Student: The target is a BART domain-containing protein from Bacteroidota: MIVVKVTYSVHDDYVHMNKKMIESFLKDFRKLDGTQFLYTILQGGESNTFVHISQYKNKEIQDQLLRIPSFVLFQEQRDKNLAVEPKIEFMNFIGSSNDPF

The starting binder is a nanobody: EVQLVESGGGLVQAGGFLRLSCELRGSVFSAYGMAWFRQAPGKEREFVAGMFFDAIYAEFVKGRFTISRDNAKSTVYLQMSSLKPEDTAIYFCARPRSYYSVSPTTDYAYWGRGTQVTVSS

Modelled complex:
């Protein structure tokens, strides 16, 4: 299992568009086999801060999601609108109250 | 516009040293893995080294090259030592399409023009 936490902040005027782009790629993620990954997006206490927590069964599944055009477009546009650059943390899975997959 | 600018290539005798540099311009650097590829005349482009947190090397490197990065300068380096004539190639840096992904089979969306390395016997 691969677990990644990404924390970033966008400019305040990009917050609404960032959410719209997230909705777009989540629609495409929902077309995939949901038993192979879990992708959770959280908004921080500051409304312009976002946390993405993703869990993948393996690297092949991770690579598949990362290549989806709507996700690529989201990243390209977000990268132009950053107030705080992304912090990426690889994590070890300990457990959840339900089996994530 | 995302641009990758390689430098540090040149002519060197076998057994020599070179340090290649690649600066990423027009995009966030710290969240992306970076990789070096090379292409000799008449051959396919091949993976040399890549790095996000940890480094990955092609087997032919055999400890002769070291990849490193400086996020403050948006720059990735390839320190080349014990150079051999078969290392003669154009060296390209590449950035993946997506965050942190870096491997021989990763989808690399952006490429530099390359820097020539020539190793004479």
């Amino acid at each position: 299992m691969i677990v990644v936490k990404v924390t970033y902040s966008v400019h305040d005027d990009y917050v609404h568009m960032n959410k719209k782009m997230i909705e777009s790629f989540l629609k495409d993620f929902r077309k995939l086999d949901g038993t192979q990954f879990l992708y959770t997006i959280l908004q921080g206490g500051e409304s312009n801060t976002f946390v993405h927590i993703s869990q993948y069964k393996n690297k092949e599944i991770q690579d598949q999601l990362l290549r989806i055009p709507s996700f690529v477009l989201f990243q390209e546009q977000r990268d132009k609108n950053l107030a705080v650059e992304p912090k990426i943390e690889f994590m070890n899975f300990i457990g959840s109250s339900n089996d994530p997959f | 516009e995302v641009q990758l600018v390689e430098s540090g290539g040149g002519l060197v005798q076998a057994g020599g040293f070179l340090r290649l540099s690649c600066e990423l311009r027009g995009s966030v650097f710290s969240a992306y893995g970076m990789a070096w590829f090379r292409q000799a005349p008449g051959k396919e482009r091949e993976f040399v080294a890549g790095m996000f947190f940890d480094a990955i090397y092609a087997e032919f490197v055999k400890g002769r090259f070291t990849i490193s990065r400086d996020n403050a300068k948006s720059t990735v380096y390839l320190q080349m030592s014990s150079l051999k004539p078969e290392d003669t190639a154009i060296y390209f840096c590449a950035r993946p399409r997506s965050y942190y992904s870096v491997s021989p089979t990763t989808d690399y969306a952006y490429w530099g023009r390359g820097t020539q390395v020539t190793v004479s016997s």

Where do they meet?

Tutor: The binder's CDR loops sit against target helices bearing L66, R67, V72, Q75, R78 and D79, strands bearing V4, I88 and F90, and a loop bearing E85 and P86. Numbering is sequential along each chain rather than by an antibody scheme. All structures and binding effects here are computed, not measured. Each step modifies the baseline, the best design so far.

Student: The first step is S101T+S103M in CDR3. S101 grazes target K59, D63 and L66, while S103 has no stable contact.

Tutor: Predicted binding is reduced, and the starting design stays. No reliable pose emerges, and the old contacts are too sparse to explain why.

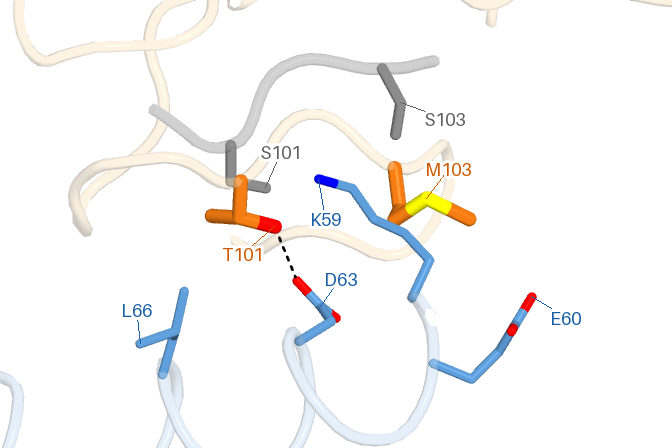
S101T+S103M near target K59, D63 and L66, with old side chains gray, new ones orange and target residues blue. Dashes in these pictures mark polar contacts in a single prediction; the text goes by what most predictions agree on, which may be fewer bonds.

Student: What about R97L+S98A in CDR3? R97 rests on target V72, and S98 touches target L66 and hydrogen-bonds to its backbone.

Tutor: The pair is expected to help and becomes the baseline. L97 packs against target R67 and V72, and its backbone hydrogen-bonds to Q75. A98 still touches L66, while binder D107 gains a salt bridge to R67. Removing a positive charge near R67 may favor that pairing.

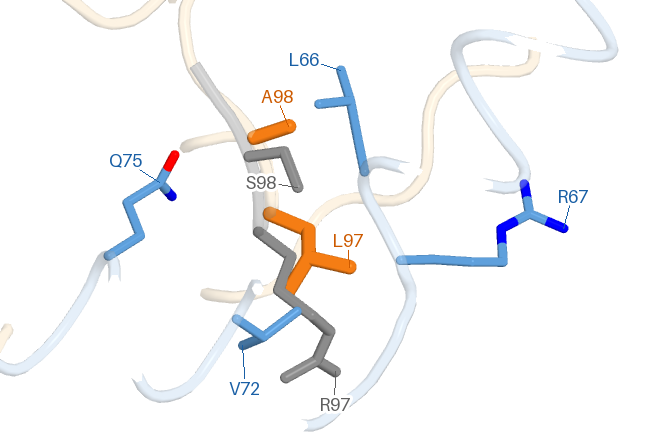
R97L+S98A beside target L66, R67, V72 and Q75.

Student: Next is A31P+R95Q. A31 in CDR1 lies against target P86; R95 in CDR3 has no lasting target contact.

Tutor: Predicted binding is greatly reduced, with no dependable pose, so both are dropped. Proline might distort CDR1, or R95 might support CDR3 internally.

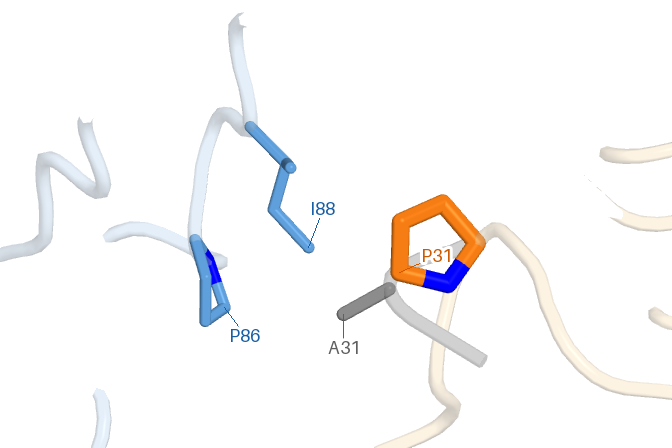
A31P near target P86 and I88, with the variant laid onto the earlier design's pose.

Student: And Y32W+Y100H? Y32 in CDR1 hydrogen-bonds to target Q75 and D79. Y100 in CDR3 packs against target V4, Q62, I88 and F90, and hydrogen-bonds to Q62.

Tutor: This is predicted to be very harmful, and the baseline stands. The pose is uncertain, but tryptophan lacks tyrosine's hydroxyl, and histidine probably covers that largely hydrophobic patch less well.

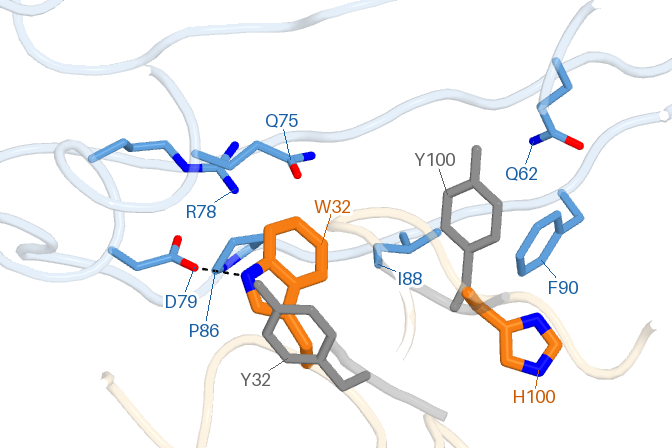
Y32W+Y100H among target Q62, Q75, D79, I88 and F90.

Student: How does V28L+F53Y fare? V28 in CDR1 now touches target D79, and F53 in CDR2 rests on target F90.

Tutor: Predicted binding is improved, and both carry forward. The longer L28 reaches target L82, E85 and P86 as well as D79. Y53 keeps F90 and adds a hydrogen bond to the target backbone at I88. Either addition could account for the gain.

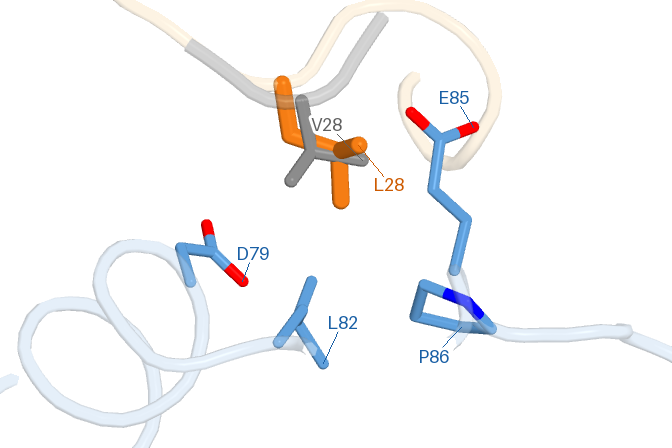
V28L beside target D79, L82, E85 and P86.

Student: Then comes L97Y+Y99Q. L97 contacts target R67, V72 and Q75. Y99 in CDR3 lies across target Q75, R78, D79, P86 and I88, hydrogen-bonding to R78 and D79.

Tutor: It is predicted to diminish binding sharply and is discarded. Y97 still touches R67 and V72 but loses the backbone bond to Q75. Q99 retains only a hydrogen bond to R78, and binder L28 leaves target L82. Losing so much contact with little in return probably matters.

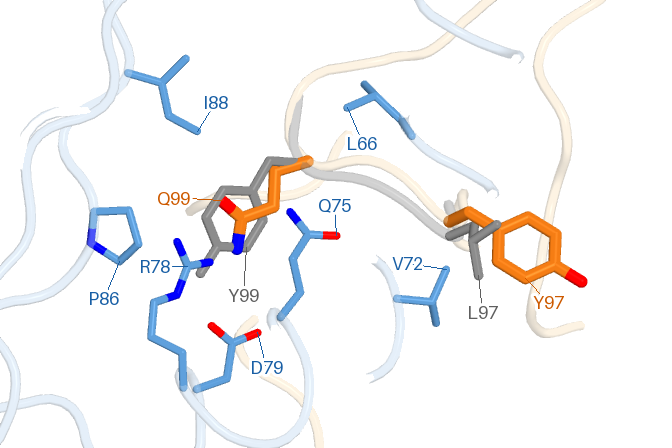
L97Y+Y99Q near target V72, Q75, R78 and D79.

Student: What if those same residues, with the same contacts, become L97R+Y99W?

Tutor: That is expected to hurt badly, so L97 and Y99 remain. No trustworthy pose is found. Arginine reverses part of an earlier gain, and tryptophan may fit poorly where tyrosine's hydroxyl could bond.

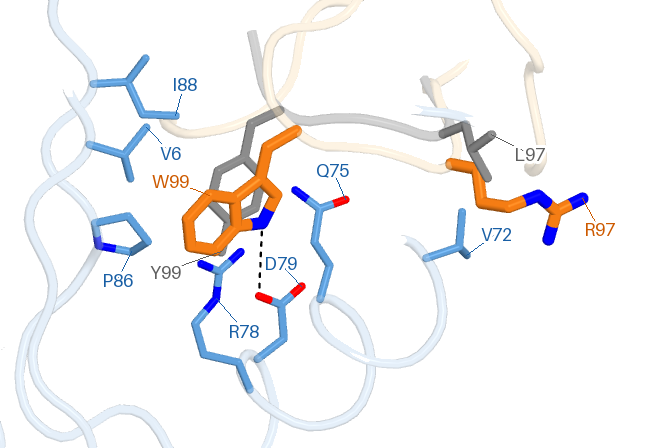
L97R+Y99W near target V72, Q75, R78 and I88.

Student: Consider A98Q+Y99Q. A98 touches target L66, and Y99 still spans the target from Q75 to I88.

Tutor: Predicted binding is reduced, leaving the baseline in place. Q98 keeps L66 and hydrogen-bonds to target D63, Q99 bonds to Q75, R78 and D79, and binder S101 bonds to target K59. However, binder Y32 loses its hydrogen bonds and A31 leaves target P86. The new polar contacts apparently cannot offset a loosened CDR1 and the missing ring.

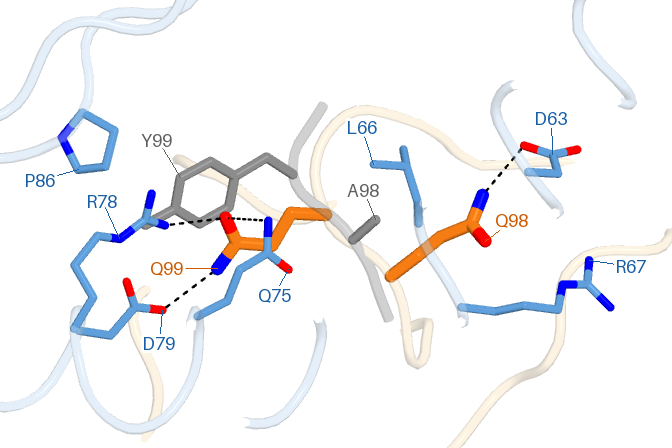
A98Q+Y99Q beside target D63, L66, Q75, R78 and D79.

Student: What happens with F52L+L97V? F52 in CDR2 covers target I88 and F90, while L97 sits against target R67 and V72 and bonds to Q75.

Tutor: A large drop in binding is predicted, without a credible pose, and neither is kept. Both replacements are hydrophobic but smaller, so they may leave gaps.

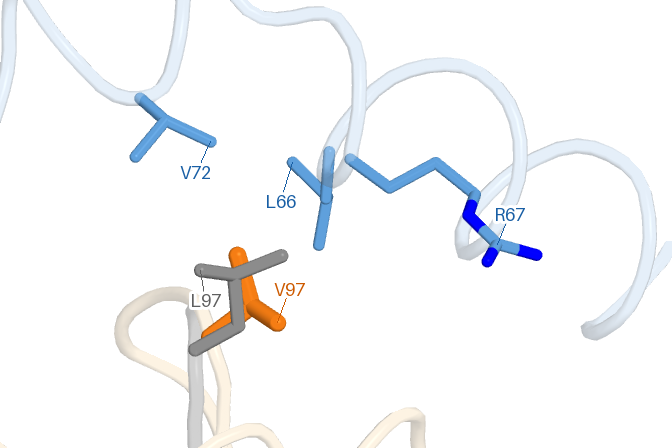
L97V near target L66, R67 and V72.

Student: And F52A+D107T? F52 has that same strand contact, and D107 in CDR3 forms the salt bridge to target R67.

Tutor: The pair is predicted to be highly harmful and is set aside. The binder cannot be placed with confidence. Losing the ring, the negative charge or both could be responsible.

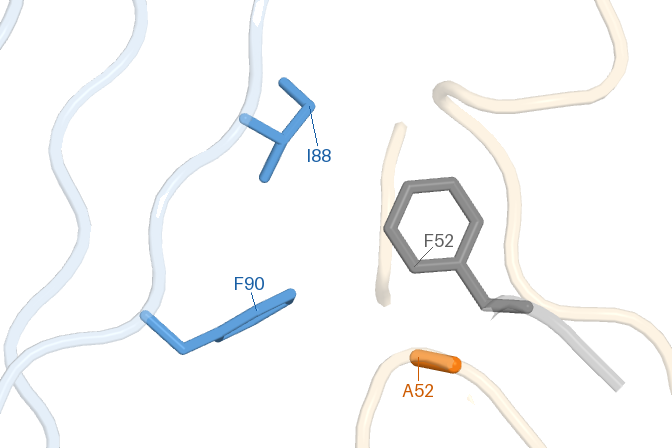
F52A beside target I88 and F90.

Student: Now Y32F+Y99D. Both tyrosines hydrogen-bond to target D79; Y32 also bonds to Q75, and Y99 to R78 alongside its broad packing.

Tutor: Predicted binding is much reduced, again with no reliable pose, so both tyrosines stay. Phenylalanine has no hydroxyl to offer, and aspartate may be too short to pair well with target R78.

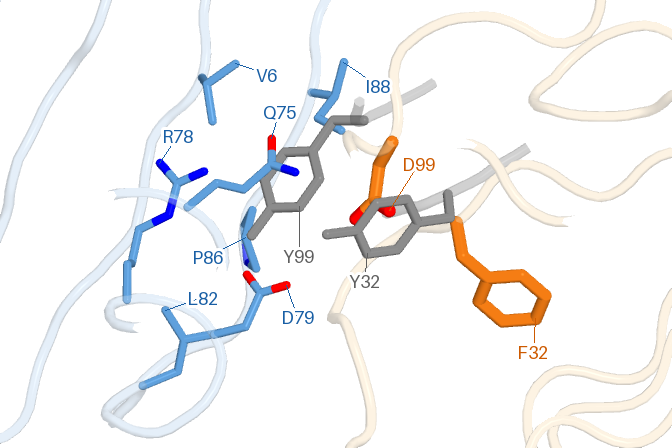
Y32F+Y99D near target Q75, R78 and D79, with the variant laid onto the earlier design's pose.

Student: What about P96S alone? This CDR3 proline makes no consistent target contact.

Tutor: It is predicted to boost binding and joins the baseline. The contacts do not explain this: S96 has no steady partner either, binder L28 and A31 lose target L82 and P86 respectively, and Y99 loses its hydrogen bond to target R78. Perhaps a freer backbone lets CDR3 settle with less strain.

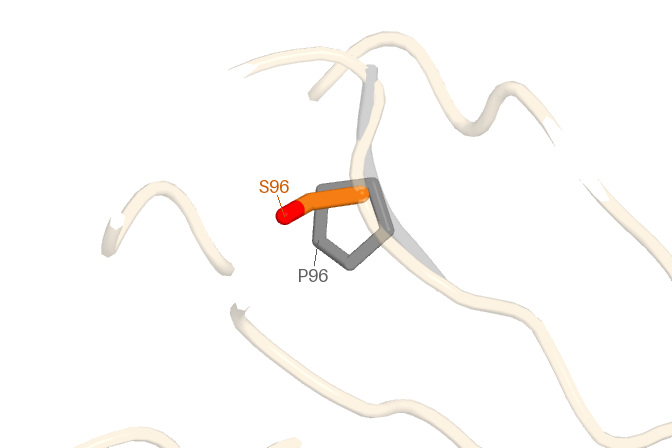
P96S, with no target residue close enough to be drawn.

Student: Next, Y99R+D107E. Y99 keeps its broad packing and hydrogen-bonds to target D79 and, through its own backbone, Q75. D107 pairs with target R67.

Tutor: These are expected to hurt severely and are not retained. With the pose unresolved, I can only suggest that R99 repels target R78, or that glutamate's extra length upsets the salt bridge.

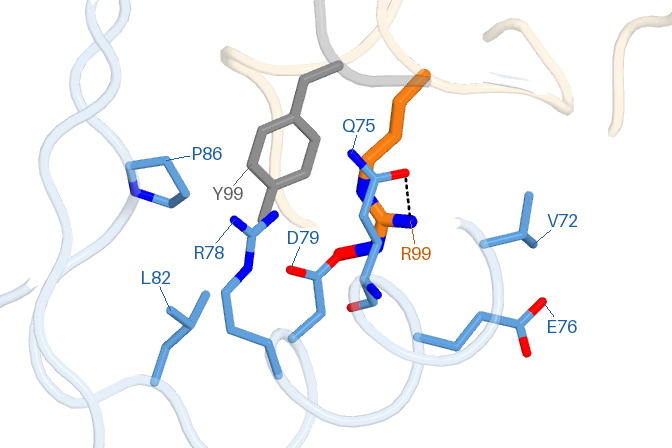
Y99R near target Q75, R78 and D79.

Student: How about Y99E+S101K? Y99 has the contacts just described, and S101 only brushes target K59 and D63.

Tutor: Predicted binding is improved, making this the baseline. E99 gives up much of the ring's packing but holds target Q75 and forms a salt bridge to R78. K101 packs against target Q62 and L66, hydrogen-bonds to Q62 and forms a salt bridge to D63. Binder A31 regains target P86, and binder T106 bonds to D63. Matching charges on long side chains probably compensate for the ring, though neither substitution can be credited alone.

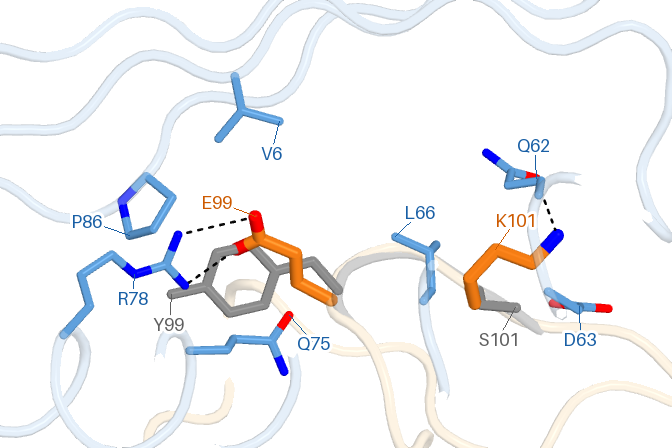
Y99E+S101K among target Q62, D63, L66, Q75 and R78.

Student: What does Y53W+D107Q do? Y53 covers target I88 and F90 and hydrogen-bonds to the I88 backbone; D107 still pairs with target R67.

Tutor: It is predicted to diminish binding greatly, so the baseline holds. W53 keeps the packing but loses the hydrogen bond, Q107 hardly reaches R67, and binder T106 loses target D63. Packing alone seems unable to replace those polar links.

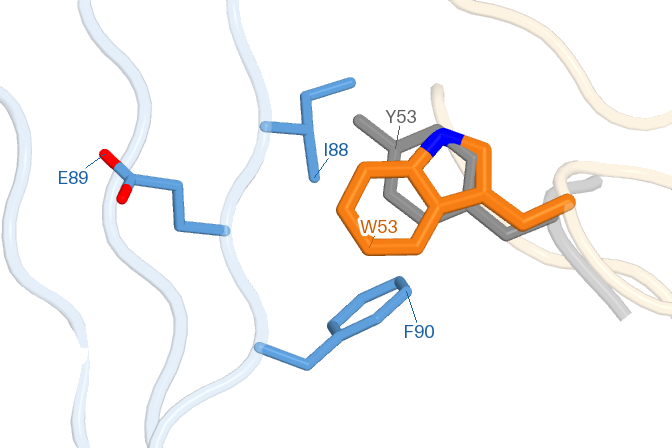
Y53W beside target I88, E89 and F90.

Student: And L28W+Y100Q? L28 touches target D79, E85 and P86. Y100 packs against target V4, L66, I88 and F90 and hydrogen-bonds to Q62.

Tutor: The pair is expected to hurt considerably and is left out. W28 trades target P86 for L82 and V84 and bonds to the D79 backbone. Binder S30 gains a backbone bond to target E85 and binder E99 reaches I88, but Y32 stops packing against target D79. Q100 keeps tyrosine's partners except F90. The missing aromatic surface is a plausible cause, though W28 may also disturb CDR1.

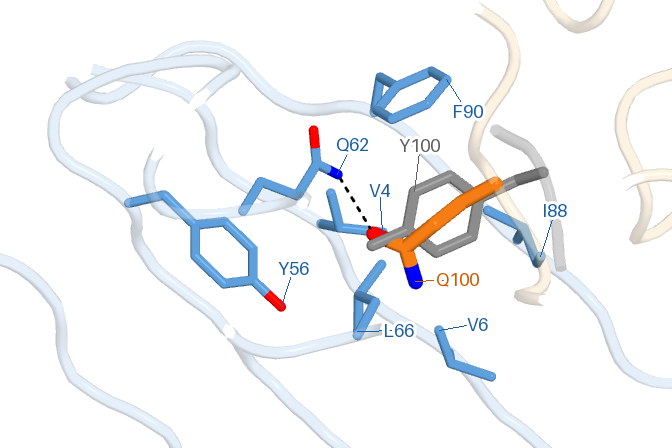
Y100Q among target V4, Q62, L66, I88 and F90.

Student: Which design comes out best overall?

Tutor: The one carrying V28L+F53Y+P96S+R97L+S98A+Y99E+S101K. Its predicted binding is greatly improved over the start, and its modelled interface is confident.

Its sequence is: EVQLVESGGGLVQAGGFLRLSCELRGSLFSAYGMAWFRQAPGKEREFVAGMFYDAIYAEFVKGRFTISRDNAKSTVYLQMSSLKPEDTAIYFCARSLAEYKVSPTTDYAYWGRGTQVTVSS

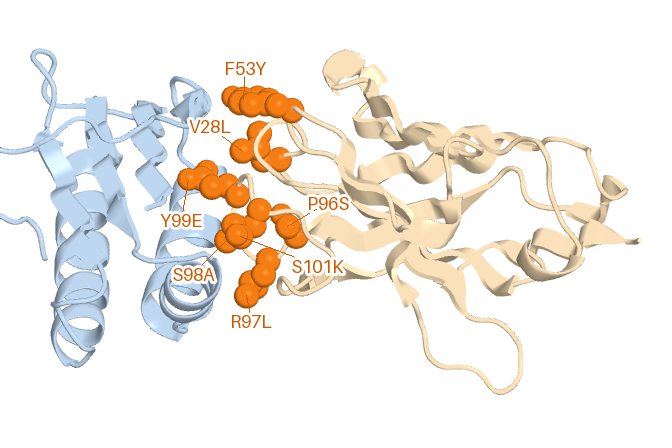
The final complex, with the target pale blue, the binder pale orange and side chains that differ from the start as orange spheres.

Student: So what does this target want from a binder?

Tutor: The predictions favor aromatic rings over its hydrophobic strands: binder F52, Y53 and Y100 against target I88 and F90, with the tyrosines also hydrogen-bonding. Along the helices, they favor complementary charges: binder E99 to target R78, K101 to D63 and D107 to R67. Binder Y32 supplies hydrogen bonds to target Q75 and D79. Leucines suit binder positions 28 and 97, alanine suits 98, and serine is preferred to proline at 96.

They disfavor shrinking F52 or Y100, removing the tyrosine hydroxyls at 32 and 53, replacing D107, putting a positive charge at 99, or swapping in tryptophan at the positions tried. Since those substitutions all come in pairs, each individual warning remains an inference.